Designing a nanobody against the quinol monooxygenase YgiN

Our target was YgiN, a quinol monooxygenase from Paracidovorax valerianellae. The site we will be looking at was a patch where helices, strands and a connecting loop came together, with greasy side chains lying beside acidic ones. Everything said here about structures and binding came from computation, and none of it was measured.

The target sequence: MPLPMTMTAAHVLISFTARPEAATTFQALMAQVRHDLPAVPGCRSVRVFTQHDDPCKVTLLETWASVAAHQAHIAQVVSSGAWDALAAHLSEAPESRYLNEMAD

The starting binder, a nanobody of 125 residues: QVQLVESGGGLVQTGGSLRLSCAASGRTSDISAIGWFRQAPGKEREFVSSIYWSSGTAFYANSVKGRFTISRDNAKNTVYLQMNSLKAEDTAVYYCAALPPPYTTINRESGYDYWGQGTQVTVSS

The two are predicted to dock like this:
Amino acid sequence: MPLPMTMTAAHVLISFTARPEAATTFQALMAQVRHDLPAVPGCRSVRVFTQHDDPCKVTLLETWASVAAHQAHIAQVVSSGAWDALAAHLSEAPESRYLNEMAD
Amino acid sequence: QVQLVESGGGLVQTGGSLRLSCAASGRTSDISAIGWFRQAPGKEREFVSSIYWSSGTAFYANSVKGRFTISRDNAKNTVYLQMNSLKAEDTAVYYCAALPPPYTTINRESGYDYWGQGTQVTVSS
Repeated sequence: MPLPMTMTAAHVLISFTARPEAATTFQALMAQVRHDLPAVPGCRSVRVFTQHDDPCKVTLLETWASVAAHQAHIAQVVSSGAWDALAAHLSEAPESRYLNEMAD
Repeated sequence: QVQLVESGGGLVQTGGSLRLSCAASGRTSDISAIGWFRQAPGKEREFVSSIYWSSGTAFYANSVKGRFTISRDNAKNTVYLQMNSLKAEDTAVYYCAALPPPYTTINRESGYDYWGQGTQVTVSS
């Protein structure tokens, strides 16, 4: 299948803050996401970080074939109910942003 | 399209309570989340609280945690904001807004495509 004429890789930074009582469970969930996400169509990589001084905070850096591929994945996660199940562990609304990689 | 109508605003004394309602109509399959935002005169509009439409998982700005409660009644396609222990700094126009799929960032107004007209809340000391 040919790639879209204007395909550009999408880099996504996603930040979560779990409730303190859910932190261990949430980190286990994020470890599962790290293992599963690369099999999703269009996902090129995922890295998952825990914050040095706060076990409630988890950050993902994802790379996708395109913004459209990432959005299609998110739509499926939302429609299946998986996003809402993930969000039930959180004490703060999740944050995400698309990033551009600086070229040298 | 989604239409949103707020109600329940008014004048209340410090320490008092109000309940705001946000009634959604139209294509509710276009709703991933409902958010409440407020704007005081001369200030930027700010996030107050939000709720995922299907699960009911809710989030709050730090300034309102413990005082405000957002809830939903999906049978009536309505979201409520119960505001307790009101303070003068809560005086603002309160807007409800709907976030469509696939967007998931519910604590920022970007991505909210549908907005109500707003309802005034005035807290007198």

Residues were numbered sequentially along each chain, with no antibody numbering scheme. Every swap was in the binder, in its CDR2 or CDR3 loop, and each candidate was built from and compared with the baseline, the best design up to that point. The first baseline was the starting nanobody, which could not be placed on the target with confidence.

Candidate 1. We began with T104Y in CDR3, where the threonine had no contacts we could trust. The predicted affinity was compromised. The tyrosine offered a broad ring that could cover a greasy surface, but the binder still found no reliable position, so there were no contacts to explain the drop. The starting design remained the baseline.

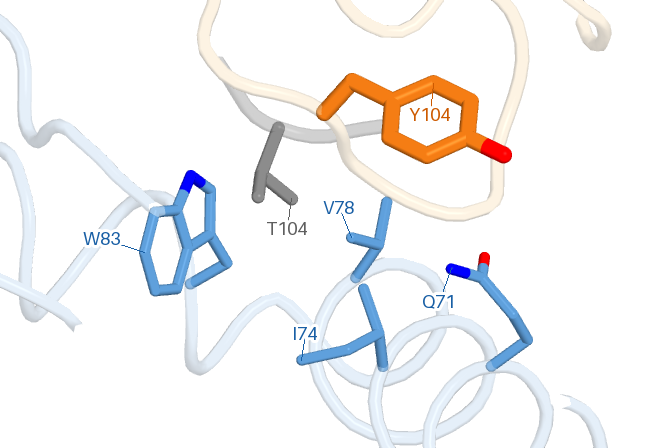
The T104Y swap near target residues Q71, I74, V78 and W83, with the old side chain in gray, the new one in orange and the target's residues in blue. Throughout, dashed lines are the polar contacts of just the one model drawn; the text counts only contacts that most of the models share.

Candidate 2. Next came T104Y together with T105N, replacing two threonines that had no established partners. This variant was predicted to gain affinity, and it became the baseline. The binder now had a defined pose. Its Y104 lay against the target's I14, F16, I74, W83, P94, E95 and S96. Its N105 made a backbone-to-backbone hydrogen bond with P94, rested on E95 and hydrogen-bonded to the backbone of S96. Since the tyrosine alone had not helped, the asparagine made the difference in this pairing, probably by fastening the loop along the target's strand so that the ring could settle. The asparagine was never tried without the tyrosine in a single-swap variant of the start.

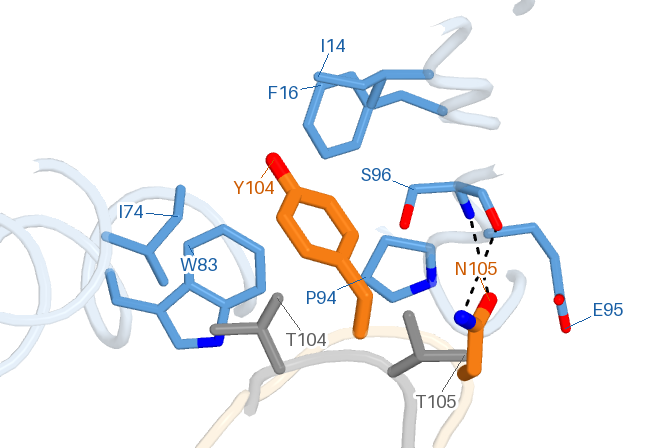
T104Y and T105N with target residues I14, F16, I74, W83, P94, E95 and S96.

Candidate 3. This one combined Y103R and I106N in CDR3. The binder's Y103 had leaned on the target's V78 and W83, and its I106 on A93. The pair was computed to be strongly unfavorable for binding, and the complex lost its defined arrangement. Both swaps put polar groups where nonpolar surfaces had met, which was a plausible cause, although we could not divide the blame between them.

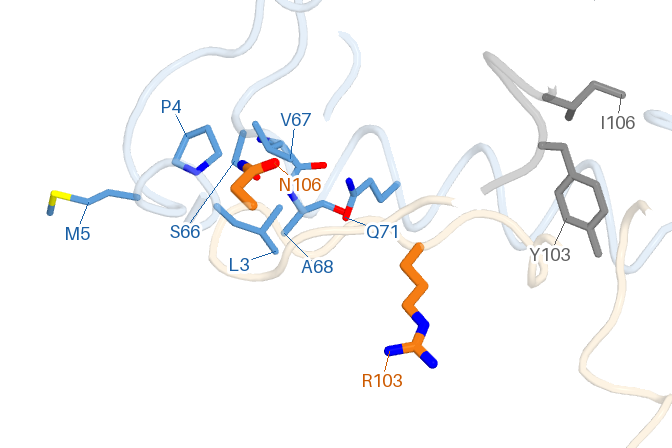
Y103R and I106N, overlaid on the baseline's pose, with target residues L3, P4, M5, S66, V67, A68 and Q71.

Candidate 4. Over in CDR2, Y52F removed just the hydroxyl from a ring that sat against the target's A87 and P94. Modelled affinity fell, and the binder's placement became uncertain. Phenylalanine should have been able to make the same nonpolar contacts, so those did not explain the result. We could infer only that the hydroxyl mattered in some way.

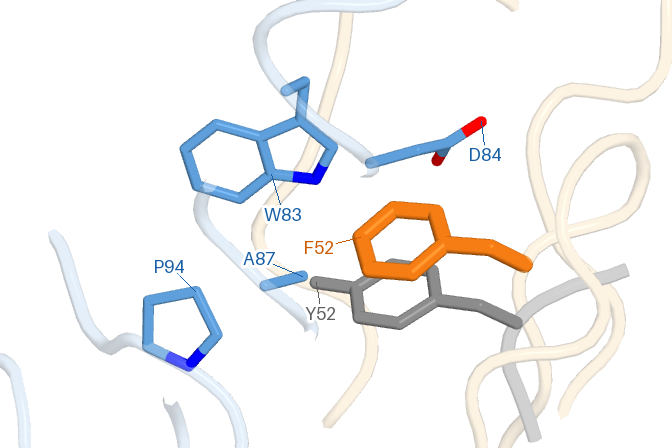
Y52F beside target residues W83, D84, A87 and P94.

Candidate 5. Here Y103F was paired with N105H. The tyrosine had covered the target's V78 and W83, while the asparagine had bonded to the backbone at P94 and S96. The variant was predicted to lose a great deal of affinity, and no dependable pose emerged. Histidine can form hydrogen bonds, but its ring is bulkier than an amide and may have fitted poorly along the strand. The missing hydroxyl at 103 could also have contributed.

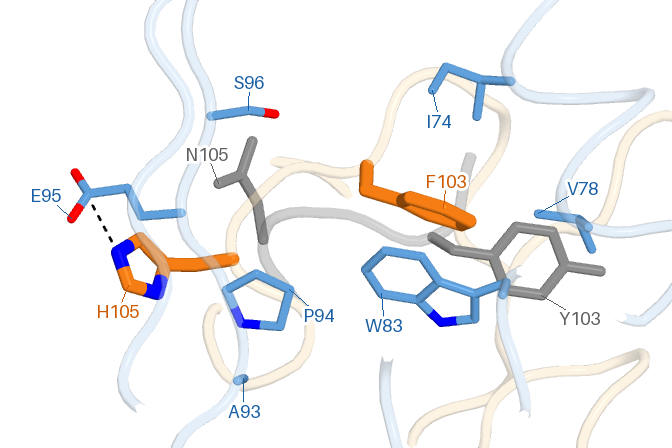
Y103F and N105H among target residues I74, V78, W83, A93, P94, E95 and S96.

Candidate 6. The swaps were T57V, at a CDR2 threonine touching the target's A87, and N105L, at the asparagine lying along P94 to S96. Together they were highly unfavorable for predicted binding, leaving the binder without a settled position. Leucine is close to asparagine in shape, but its side chain cannot hydrogen-bond, so the link to S96 was a likely casualty. The valine's own effect was unknown.

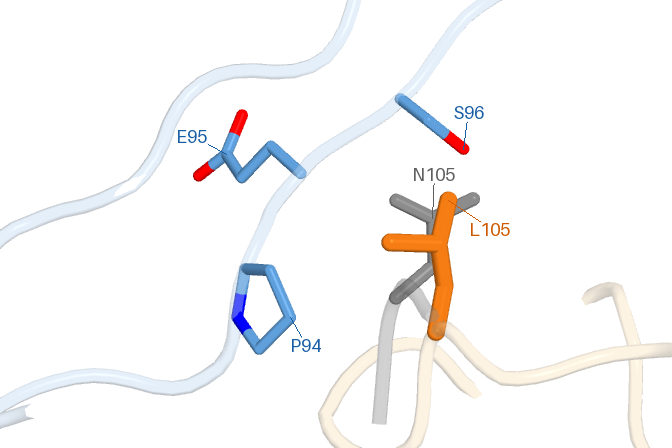
N105L next to target residues P94, E95 and S96.

Candidate 7. Both Y52A and S54T fell in CDR2, where the tyrosine had contacted the target's A87 and P94 and the serine had hydrogen-bonded to D84. Expected affinity was badly compromised, and the docking was no longer credible. Alanine removed the whole ring, which probably left a gap. Threonine kept a hydroxyl but added a methyl that might have disturbed its aim.

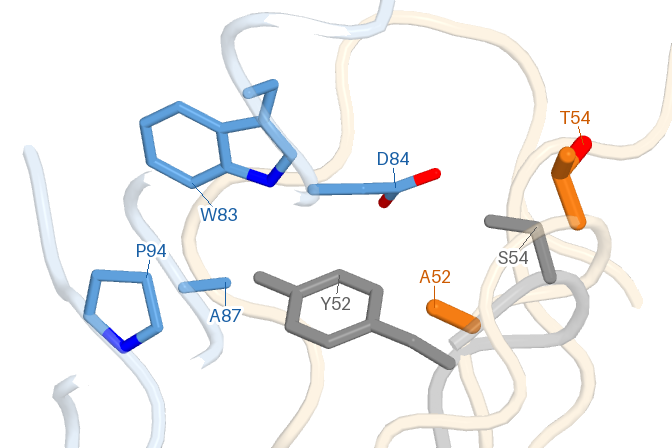
Y52A and S54T with target residues W83, D84, A87 and P94.

Candidate 8. Y103W and N105Y enlarged two CDR3 residues, the first in contact with the target's V78 and W83, the second with P94, E95 and S96. The prediction was a steep loss of affinity, with no trustworthy complex to inspect. A tyrosine may simply have been too large for a position so close to the target's backbone, though this pair could not separate its effect from the tryptophan's.

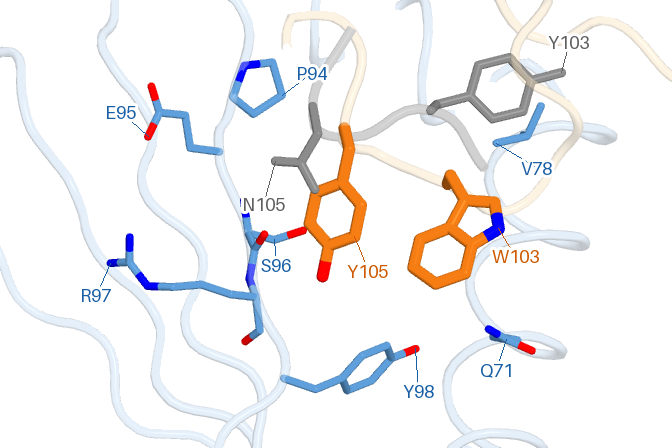
Y103W and N105Y near target residues Q71, V78, P94, E95, S96, R97 and Y98.

Candidate 9. Now Y104N came with R108E. The binder's Y104 had filled the patch around the target's I14, F16 and W83, and its R108 had formed a salt bridge with E95. The combination was modelled as unfavorable for binding, and the pose became doubtful. A small amide would cover that greasy patch poorly, and a glutamate would face the target's E95 with the same charge. Either could have accounted for the loss.

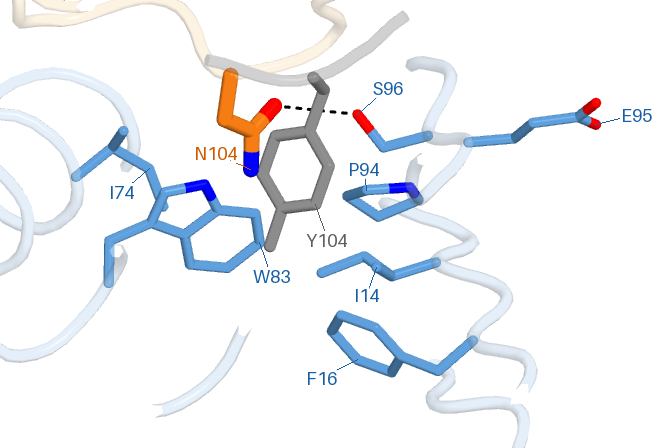
Y104N surrounded by target residues I14, F16, I74, W83, P94, E95 and S96.

Candidate 10. Y103W returned, this time with Y104M, changing the neighboring tyrosines that had covered the target's V78, W83 and the patch around I14 and F16. Predicted affinity was essentially unaltered, so the baseline stayed. The binder's W103 still rested on V78 and W83. Its M104 reached I14, W83, P94 and S96, but missed F16, I74 and E95. Apparently these positions could accept other large hydrophobic side chains, although a gain at one might have masked a loss at the other.

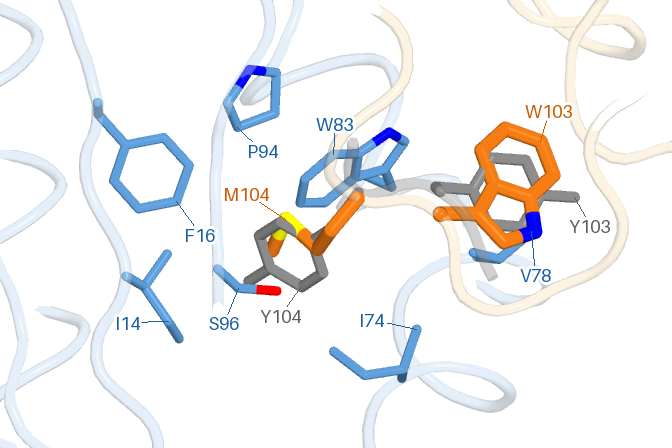
Y103W and Y104M against target residues I14, F16, I74, V78, W83, P94 and S96.

Candidate 11. We then had T57L with Y103W, replacing the threonine beside the target's A87 and the tyrosine on V78 and W83. The variant was expected to lose much of its affinity, and it had no convincing position on the target. Because W103 had just been tolerated, some suspicion fell on the leucine, which branches farther from the backbone than threonine does. But the tryptophan had been accompanied by M104 then, so it was not cleared.

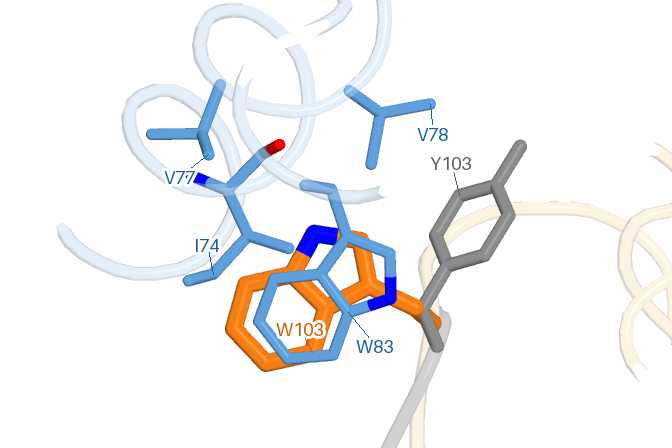
Y103W, laid onto the baseline's pose, with target residues I74, V77, V78 and W83.

Candidate 12. Y104G and N105S shrank the ring that lay on the target's greasy patch and the asparagine that bonded to its strand. This was computed to be very unfavorable for binding, and the binder could no longer be placed reliably. Glycine offered no side chain to bury and would loosen the loop, while serine was perhaps too short to stand in for asparagine.

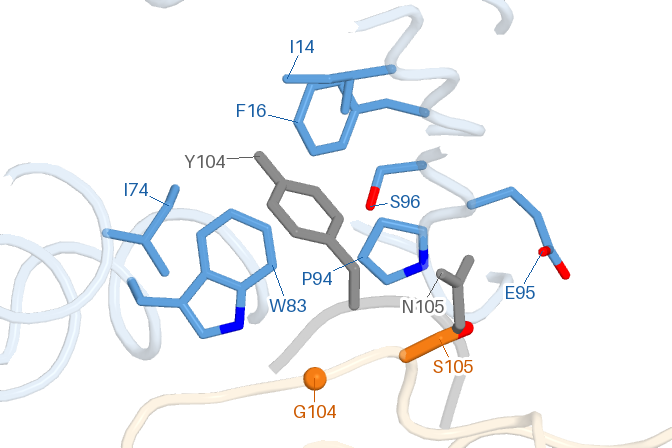
Y104G and N105S with target residues I14, F16, I74, W83, P94, E95 and S96.

Candidate 13. Back in CDR2, S55R and T57W replaced small residues that had touched the target's D84 and A87, respectively. Modelled affinity dropped sharply, and confidence in the pose went with it. An arginine near an aspartate might seem attractive, but two such large side chains probably crowded a spot where the loop ran close to the helix.

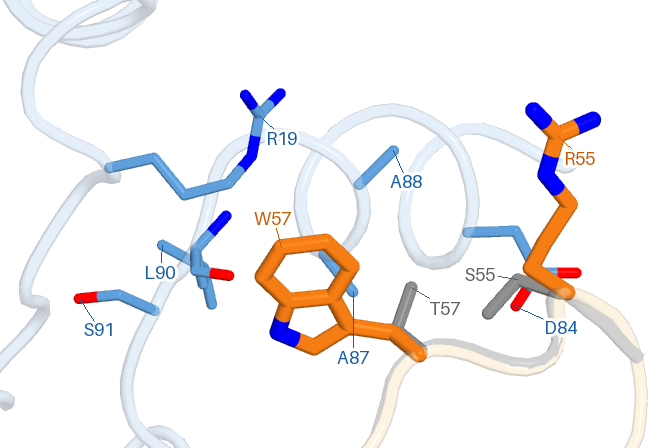
S55R and T57W, superimposed on the baseline's pose, near target residues R19, D84, A87, A88, L90 and S91.

Candidate 14. The single swap N105Q added one methylene to the residue that bonded to the target's P94 and S96. It was predicted to lose affinity, and its placement was unresolved. Glutamine carries the same amide, and nothing else had changed, so length was the likely problem. A need for an amide at just the right reach would also fit the other replacements we had seen here.

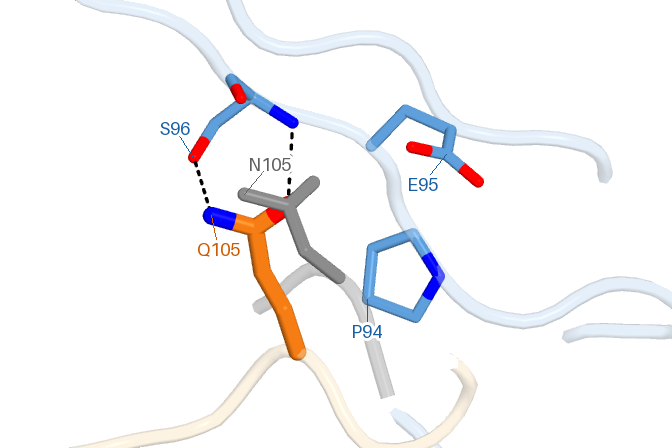
N105Q alongside target residues P94, E95 and S96.

Candidate 15. T57I, also on its own, changed the CDR2 threonine that had touched the target's A87. It was favorable for predicted binding and was carried into the baseline. The isoleucine spread across D84, A87 and A88. Nearby, the binder's Y52 gained a hydrogen bond to the target's W83, while its S54 lost the one to D84. Isoleucine keeps threonine's branching near the backbone and adds nonpolar surface, which seemed to suit this alanine-rich helix face. Valine, leucine and tryptophan had all come with other swaps, so we could not say how exacting the preference was.

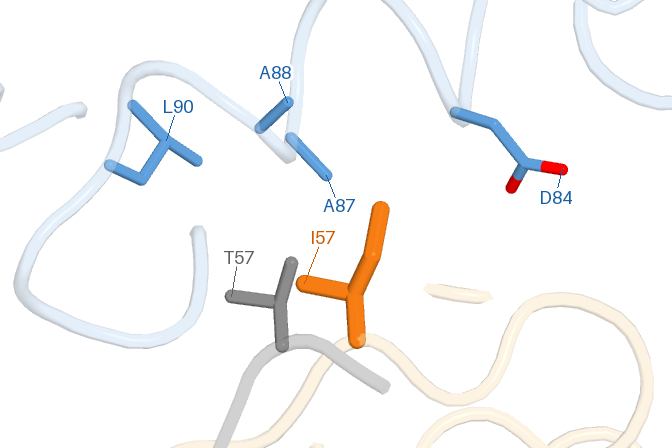
T57I facing target residues D84, A87, A88 and L90.

Candidate 16. Y103F was paired with N105D, altering the ring on the target's V78 and W83 and the amide bonded to the backbone of S96. Computed affinity was severely compromised, and no firm pose survived. Aspartate matches asparagine in size, but its side chain cannot ordinarily donate a hydrogen bond, and it would bring negative charge next to the target's E95. That was a reasonable explanation, though the phenylalanine was again a possible contributor.

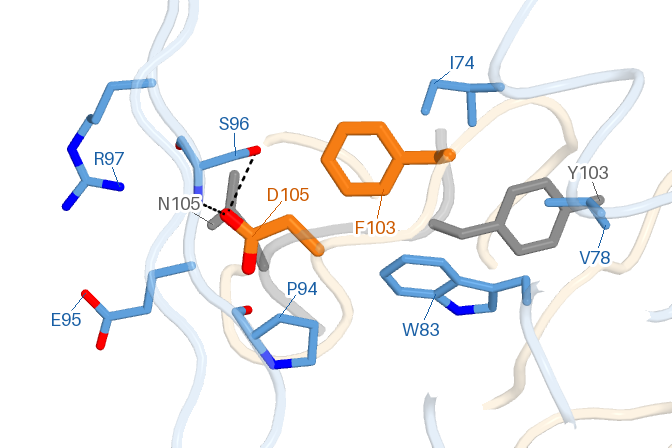
Y103F and N105D with target residues I74, V78, W83, P94, E95, S96 and R97.

Candidate 17. R108Q and E109A removed two charges from CDR3. The binder's R108 had formed a salt bridge with the target's E95 but also sat near the like-charged R97, and its E109 had no consistent partner. The variant was predicted to gain a great deal of affinity, and it became the baseline. Q108 only grazed E95, and A109 had no lasting contact. Elsewhere, the binder's N107 gained a hydrogen bond to E95, and its F59 came to rest on P94. Relieving the repulsion from R97 may have been worth more than the salt bridge, while a neutral glutamine avoided the clash with E95 that glutamate had risked. Still, neither swap was tested alone, so the credit belonged to the pair.

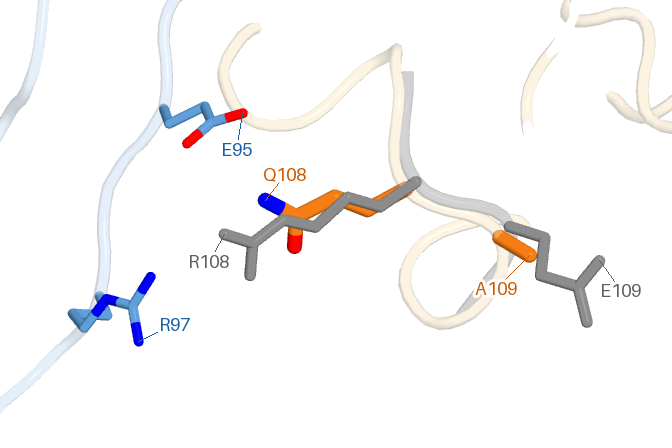
R108Q and E109A near target residues E95 and R97.

That candidate was the best overall, carrying T57I, T104Y, T105N, R108Q and E109A. Its predicted binding was far better than the start's, with moderate confidence in the modelled interface.

The final sequence: QVQLVESGGGLVQTGGSLRLSCAASGRTSDISAIGWFRQAPGKEREFVSSIYWSSGIAFYANSVKGRFTISRDNAKNTVYLQMNSLKAEDTAVYYCAALPPPYYNINQASGYDYWGQGTQVTVSS

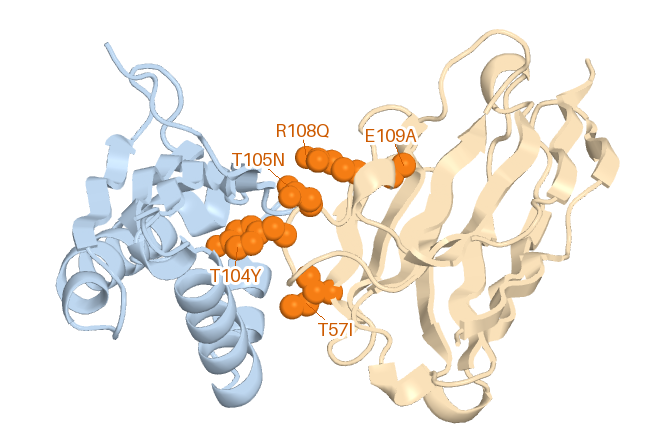
The whole final complex, with the target in pale blue, the binder in pale orange and the side chains that differ from the start as orange spheres.

So what did this target want from a binder? In CDR3, the predictions favored large hydrophobic side chains at 103 and 104, the first on the target's V78 and W83 and the second on the patch around I14 and F16. Tyrosines served, and a tryptophan and methionine pair did about as well. They favored asparagine at 105, bonded to the target's backbone at P94 and S96, where even glutamine fell short. Beyond it, the best model had the binder's N107 bonded to E95 and neutral residues at 108 and 109.

In CDR2, the predictions favored tyrosine at 52, with its hydroxyl available to the target's W83, and isoleucine at 57 against A87 and A88. The binder's small S55 on D84 and aromatic F59 along L90 to P94 completed the interface. The things to avoid, judging mostly from paired swaps, were small or charged residues on the greasy surface, any replacement of the asparagine at 105, very bulky side chains against the helix, and charges placed with only one of the target's E95 and R97 in mind.